A nanobody against a Geodermatophilaceae tail assembly chaperone

A valine at the end of a helix is the landmark of this site on the tail assembly chaperone from Geodermatophilaceae. Several side chains of the starting nanobody gather around it, while others reach a mostly hydrophobic helical face and a nearby run of charged residues. The structures and binding effects here are all computed, and would need experiments to confirm them.

The target sequence is: MKISTIRRNPAASFTRELVLSFGEEELHVSVFPTGLDAELQAEVRAVPQMFAELGQLAKRAVDAENPLTDEEKAAGEELEVRVRRALGAGIAALVVKWDLADDDGTPIPPTPEALAEVDLFVLFTIVDTLMREVNAGPFGKTSRSSGKSGRTGQKRRRS

The starting nanobody is: QVQLVESGGGLVQPGGSLRLSCVASGFTFSVLVDNWFRQAPGKEREFVAGVSSIDGNTYYADSVKGRFTVSRDDAKNTVYLQMNSLKPEDTGVYYCKRLSFRGFKELWGQGTQVTVSS

Here is the predicted structure of the unmutated complex.
Amino acid sequence: MKISTIRRNPAASFTRELVLSFGEEELHVSVFPTGLDAELQAEVRAVPQMFAELGQLAKRAVDAENPLTDEEKAAGEELEVRVRRALGAGIAALVVKWDLADDDGTPIPPTPEALAEVDLFVLFTIVDTLMREVNAGPFGKTSRSSGKSGRTGQKRRRS
Amino acid sequence: QVQLVESGGGLVQPGGSLRLSCVASGFTFSVLVDNWFRQAPGKEREFVAGVSSIDGNTYYADSVKGRFTVSRDDAKNTVYLQMNSLKPEDTGVYYCKRLSFRGFKELWGQGTQVTVSS
């Protein structure tokens, strides 16, 4: 890469290529690292707490001795809708393209319509992994483990 | 229309193992939990095991902890119950149940017979 190329094309490529590992399989993703505006980023950052609340609801629903109340059911339904909306919108804003497919090989595009049919745990896992990788970029300010043991002081830390 | 179909039941000796499957045919939107229940003759249906679709956590009745394992295979839309160290008191009809979001609709399978006897 020539210096003059960088001067003529400062960050004009908005995409970053990532490889996300899930067990022995890889997901190849092209992302817009700045794809989330402040409002959507706030919605996405609220998801882990909301997802934990859904997990507690699932635990209560499994325990037949303590059935869900009507209030819990209504709150759970609203919470699931909000979580799904945030995860879908987050993926649609961050992801340019990826090679995600159903187990039969049918592609799943990174669009709200296609993601509406994806299992919520899968969506959460993808977004959680994406957010970690996007924030671990060269100029990331997080106290991620990349600053410890084998990951401390990586040259990709933000200046 | 969504249907749940159990399979894998049968006759087994005490100490033996069985693996039950519950296949969901059709689309189930926004699954919350999948459960296994069982019912012995003359008794009420009782909870056996469950798995959260939210976080993958599993839950077990005290009577089966350490012997039974519930799991999901999302690719096959299937829930499994691995039953090890089977006892005569595990005899009964095993049902899978799926609870979905959006109305908290319960869907039940027809059941599969498990008989543990010498």

Numbering is sequential along each chain, with no antibody scheme applied. Mutations are always in the binder, and each variant is built on and compared with the baseline, the best design so far.

We begin with G50I+L99W. G50 in CDR2 has no lasting target contact, and L99 in CDR3 grazes the target's A61. The variant is predicted to be a far worse binder than the baseline. No reliable pose emerges, perhaps because one or both larger side chains lack room.

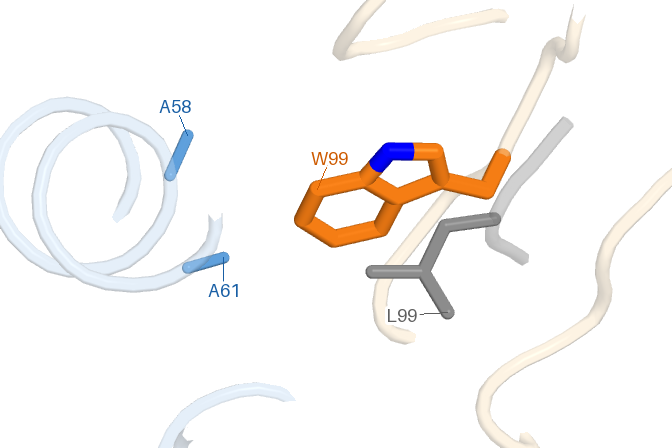
L99W beside target A58 and A61, with the old side chain gray, the new one orange and target residues blue. The close-ups each come from a single predicted structure, whose polar contacts are dashed; the discussion ignores those that don't recur across predictions.

In L32R+F104L, L32 in CDR1 starts against target A58, and F104 in CDR3 spans L57, L68, K73, G76 and E77. The predicted effect is favorable, and this becomes the baseline. R32 makes no steady contact and L104 keeps only K73 and E77, so the benefit seems to lie elsewhere. The binder's F29 gains a backbone hydrogen bond to R84 and contact with D119, and its N35 bonds to the backbone of V62, the landmark valine, although Y59 loses K59. Either mutation might allow this reseating.

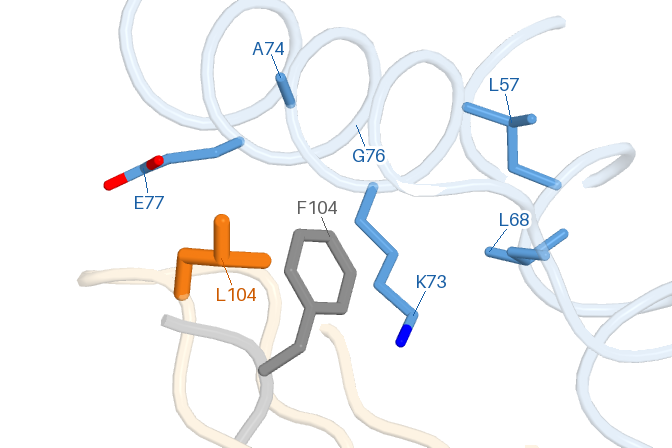
F104L among target L57, L68, K73, G76 and E77.

V33F+I54Y replaces V33, which rests on target A58, A61 and V62, and I54, which meets F51, L54 and G55. The computed outcome is a large loss of binding. The model cannot place the complex confidently; aromatic rings may be too bulky where branched side chains already lie close to the helix.

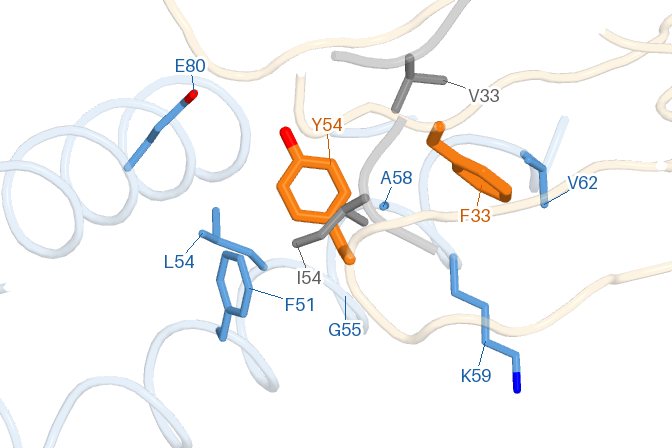
I54Y and V33F near target F51, L54, A58 and V62.

Next comes I54V+N57D+Y59P+E106R. I54 sits on that same patch, N57 brushes target K59 and V62, Y59 covers V62 and D63, and E106 forms a salt bridge with K73. With these mutations, the binder is expected to bind much more loosely. There is no dependable pose. Reversing the charge opposite K73 and putting proline in a strand are both plausible causes.

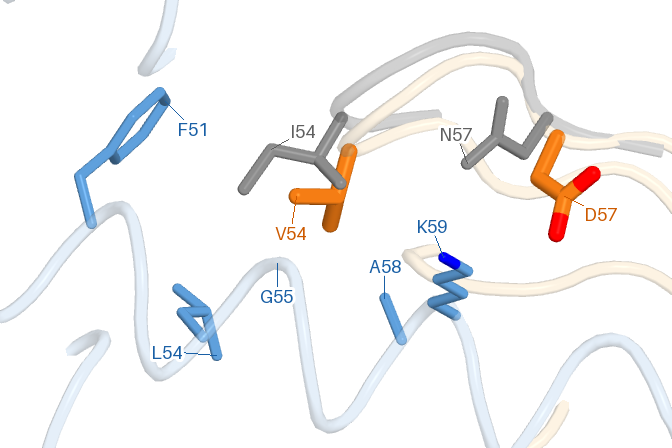
I54V and N57D near target F51, L54 and K59, laid onto the earlier pose.

V33W+F101Y changes the valine facing target A58, A61 and V62, along with F101, which contacts L54, L68, G76 and E80. This is predicted to be a much poorer binder than the baseline. No convincing complex forms. A ring at 33 again looks crowded, though the hydroxyl added at 101 could also be responsible.

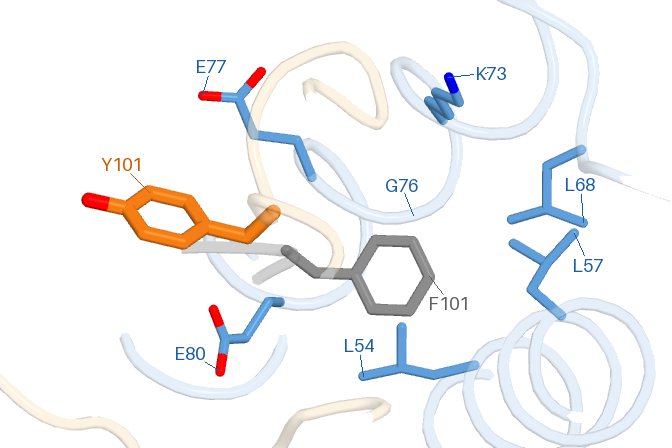
F101Y near target L54, L68, G76 and E80, laid onto the earlier pose.

S30K+V31L lies in CDR1, where S30 lightly touches target E80 and R84, and V31 meets E80 through both packing and a backbone hydrogen bond. The computed verdict is strongly unfavorable. The pose is uncertain. Lysine might pair with E80, but it could also be repelled by R84, and leucine may disturb the loop.

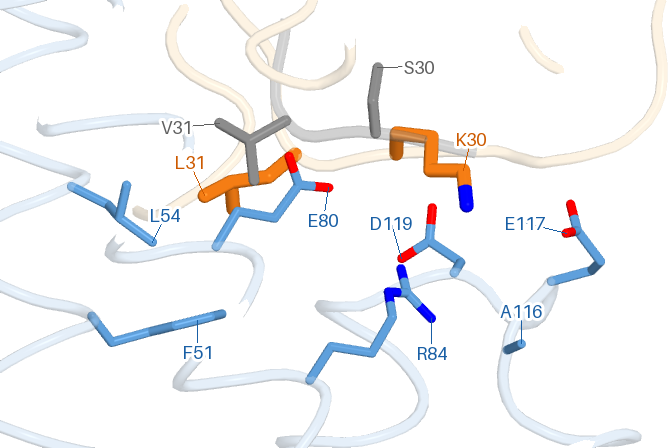
V31L and S30K near target L54, E80 and R84.

In S30N+N35P+R102V+L104W, S30 skims target E80 and R84, N35 bonds to the V62 backbone, and L104 lies on K73 and E77. R102 contacts E80 and the like-charged R84, and bonds to the backbone of A116. The predicted result is a large loss of binding. No trustworthy pose remains. Neither proline nor valine can supply those side-chain hydrogen bonds, which may outweigh relieving the repulsion from R84.

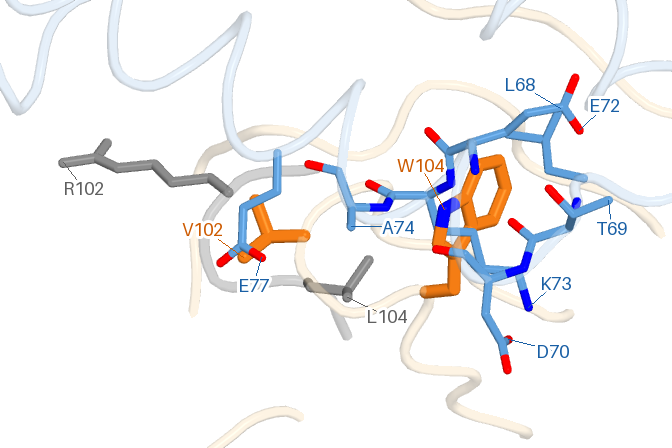
L104W and R102V, with target L68, K73 and E77, laid onto the earlier pose.

Y59R+G103I exchanges the tyrosine over target V62 and D63 and a glycine just touching E77. With both in place, modelled binding is looser. R59 keeps those neighbors and adds a salt bridge to D63, and the binder's L99 reaches K73, but I103 finds no steady partner and framework F47 loses E65. A new ion pair evidently does not guarantee a better interface.

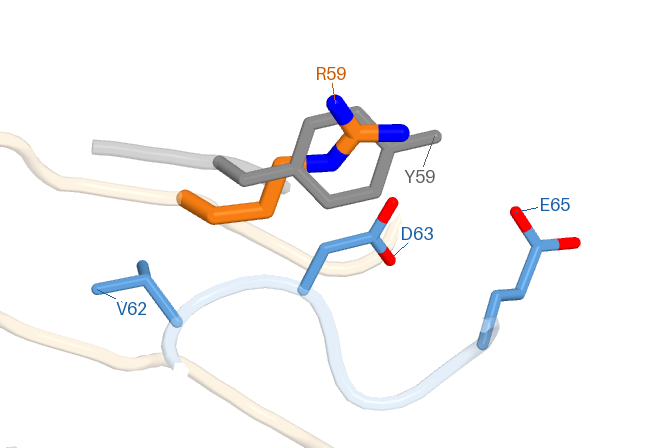
Y59R beside target V62, D63 and E65.

G50A+L99Q revisits G50, now grazing target V62, and L99, which lightly meets A61 and L68. The variant is predicted to bind far worse than the baseline. Its placement is unreliable. Even a methyl group may be too much at 50, or glutamine may suit those nonpolar neighbors poorly.

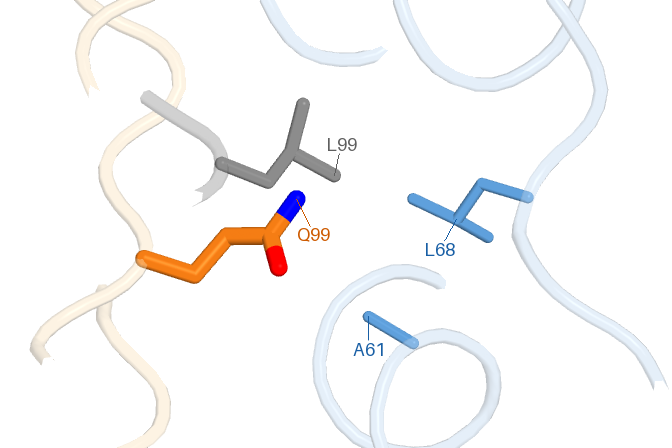
L99Q near target A61 and L68.

N35L+G103S alters the asparagine bonded to the target's V62 backbone and the glycine near E77. The prediction is unfavorable. L35 rests against V62 but cannot make the hydrogen bond, and S103 still only brushes E77. The binder's L99 gains L68, while V33 loses V62, F47 loses E65 and Y59 loses D63, suggesting that the asparagine helps hold this edge in register.

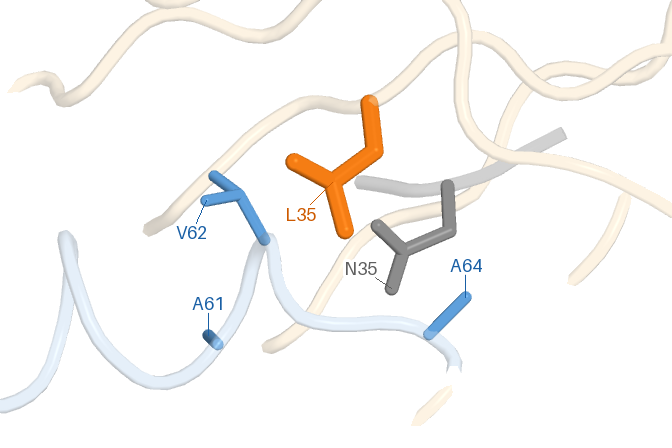
N35L beside target A61, V62 and A64.

In S30T+N57Q, both original residues make slight contacts, S30 with target E80 and R84, and N57 with K59 and V62. The computed outcome is no real change in binding, so the baseline stays. T30 hydrogen-bonds to E80, Q57 leans on K59, and the binder's K105 pairs with E77, but L104 leaves K73 and E77. The gains and losses appear to cancel.

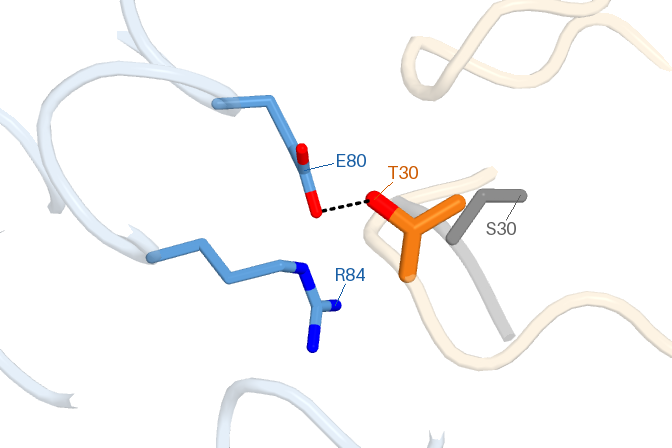
S30T beside target E80 and R84.

F101V+L104F shrinks the residue contacting target L54, L68, G76 and E80, and restores the ring opposite K73 and E77. The binder is then expected to hold the target much more loosely. No clear pose is found. Since the starting design accommodates F104, losing the large hydrophobic side chain at 101 is the likelier cause.

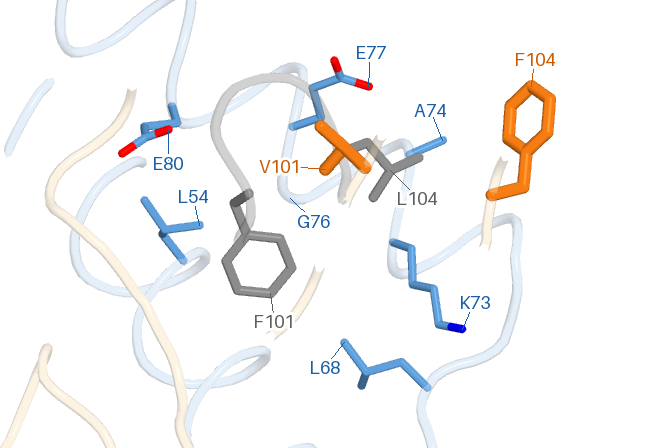
F101V and L104F near target L54, K73 and E80, laid onto the earlier pose.

V31Y+S52R+F101Y+L104W enlarges V31 at target E80, S52 at the fringe of A58 and V62, F101 between L54 and G76, and L104 on K73 and E77. The predicted binder is far worse than the baseline. The complex is poorly defined, plausibly from crowding, but no single mutation can be blamed.

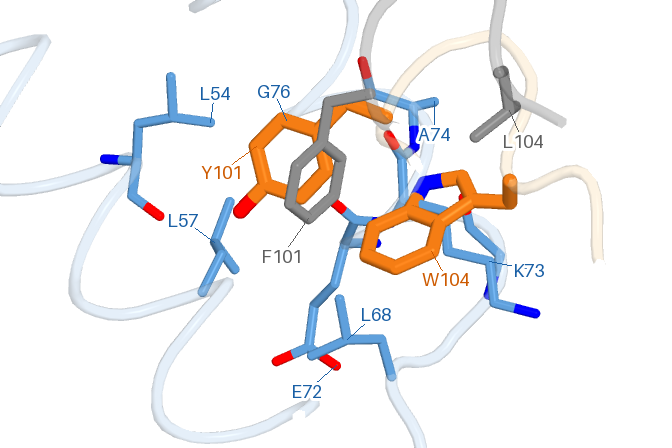
F101Y and L104W near target L54, L68 and K73, laid onto the earlier pose.

G50V+D55T changes residues that only skim the target, G50 at V62 and D55 at G55. The computed effect is strongly unfavorable. Once more a side chain at 50 accompanies an uncertain pose, hinting that glycine leaves needed space, though D55 may also shape CDR2.

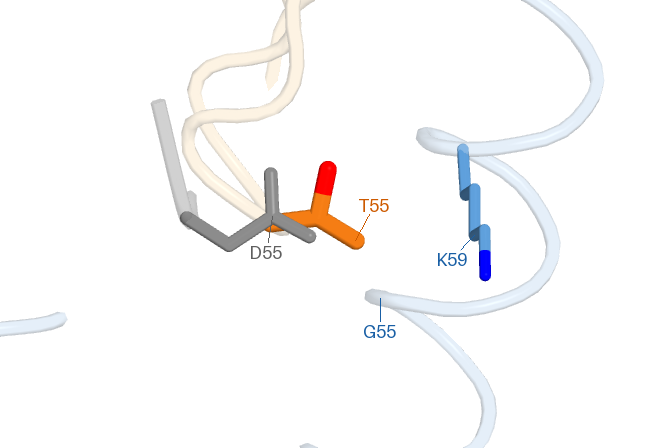
D55T near target G55 and K59, laid onto the earlier pose.

S53N+S100E replaces serines in CDR2 and CDR3, neither in steady contact with the target. The predicted outcome is a gain in binding, and both mutations are carried forward. N53 reaches target F121 and the binder's S30 hydrogen-bonds to E80, while E100 has no lasting partner. The longer reach at 53 may explain the gain, but an indirect effect of E100 is possible.

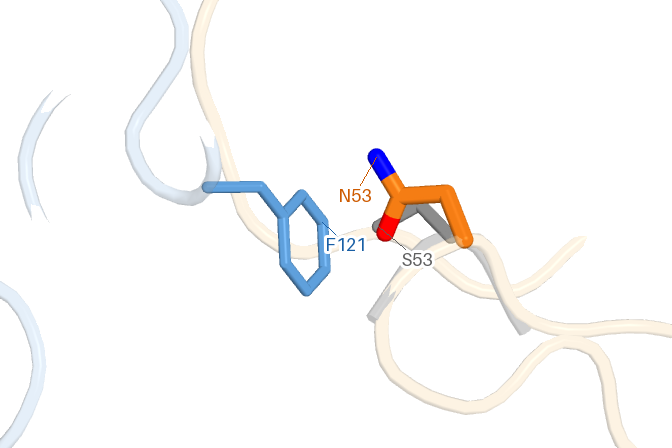
S53N beside target F121.

In T28S+F29Y+N57S+L104M, T28 has no steady contact, while F29 lies along target E117, V118 and D119 with its backbone bonded to R84. N57 brushes K59 and V62, and L104 meets K73 and E77. With these mutations, predicted binding is tighter, giving a new baseline. Y29 gives up E117 but adds a backbone-to-backbone hydrogen bond with L120, and M104 extends to G76. S28 grazes D119, and S57 keeps the same light contacts. Better seating on the target loop may offset losing the V31 bond to E80, the F101 contact with L68 and the E106 salt bridge to K73.

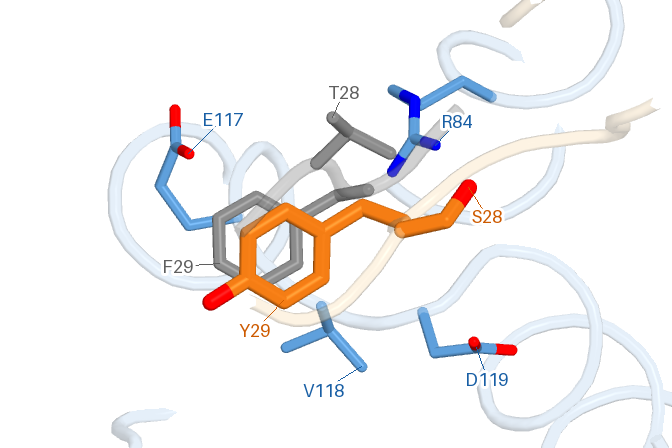
F29Y and T28S near target R84, E117, V118 and D119.

G50A+V51P+T58S+F101Y alters G50, V51 and T58, all at the edge of target V62, and F101, now against L54, L57, A58 and G76. This variant is predicted to be a much worse binder. It adopts a different pose, with Y101 on R85 and P112, A50 near A74, S58 near D70 and P51 out of contact. The original fit is probably disrupted, though the cause cannot be isolated.

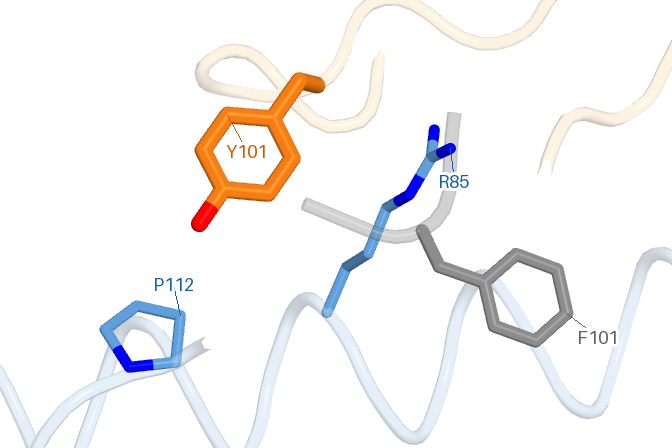
F101Y near target R85 and P112, with the old binder laid onto the new pose.

S57D+G103Y replaces the serine brushing target K59 and V62 and the glycine brushing E77. The computed effect is neutral, and the baseline is kept. D57 settles against K59 and the binder's S30 closes on E80, while Y103 hardly engages E77. Both positions seem peripheral enough to accept these side chains.

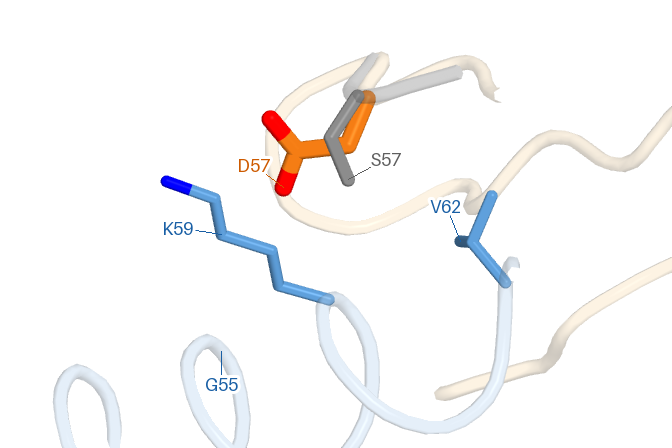
S57D near target G55, K59 and V62.

The best design overall combines L32R+F104L, S53N+S100E and T28S+F29Y+N57S+L104M, leaving methionine at 104. Its interface is confidently modelled, and it is predicted to bind far better than the start.

Its sequence is: QVQLVESGGGLVQPGGSLRLSCVASGFSYSVRVDNWFRQAPGKEREFVAGVSNIDGSTYYADSVKGRFTVSRDDAKNTVYLQMNSLKPEDTGVYYCKRLEFRGMKELWGQGTQVTVSS

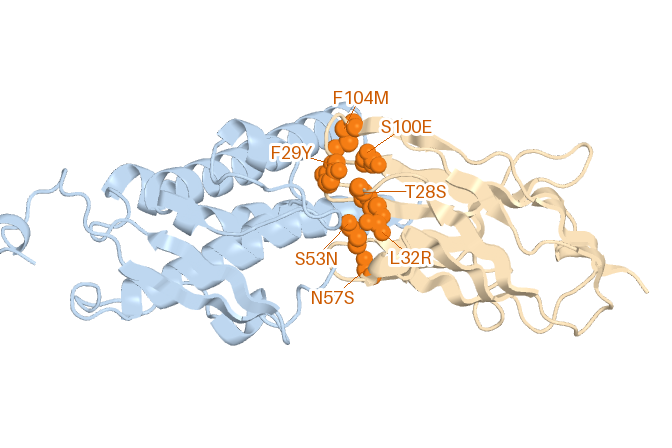
The final complex, with the target pale blue, the binder pale orange and side chains that differ from the start as orange spheres.

For this target, the predictions favor a close-fitting hydrophobic center: binder V33 on A58, A61 and V62, I54 on F51, L54, G55 and F121, and F101 on L54, L57, A58 and G76. Around the target's V62 and the loop that follows, they favor the hydrogen bond from N35 and the aromatic cover of F37, F47 and Y59. At the other edge, Y29 makes backbone bonds to R84 and L120, a small hydroxyl side chain at 30 meets E80, and R102 bonds to A116 and pairs with E117. N53 reaches F121, and a flexible aliphatic residue at 104 suits the surface from K73 to E77. Position 57 appears to tolerate several polar residues.

The predictions argue against any side chain at 50, rings at 33, tyrosine or valine at 101, tryptophan at 104, loss of N35 and prolines in the binding face. Each was tried only alongside other mutations, so these remain inferences about how to preserve the fit of the center while adding contacts around its rim.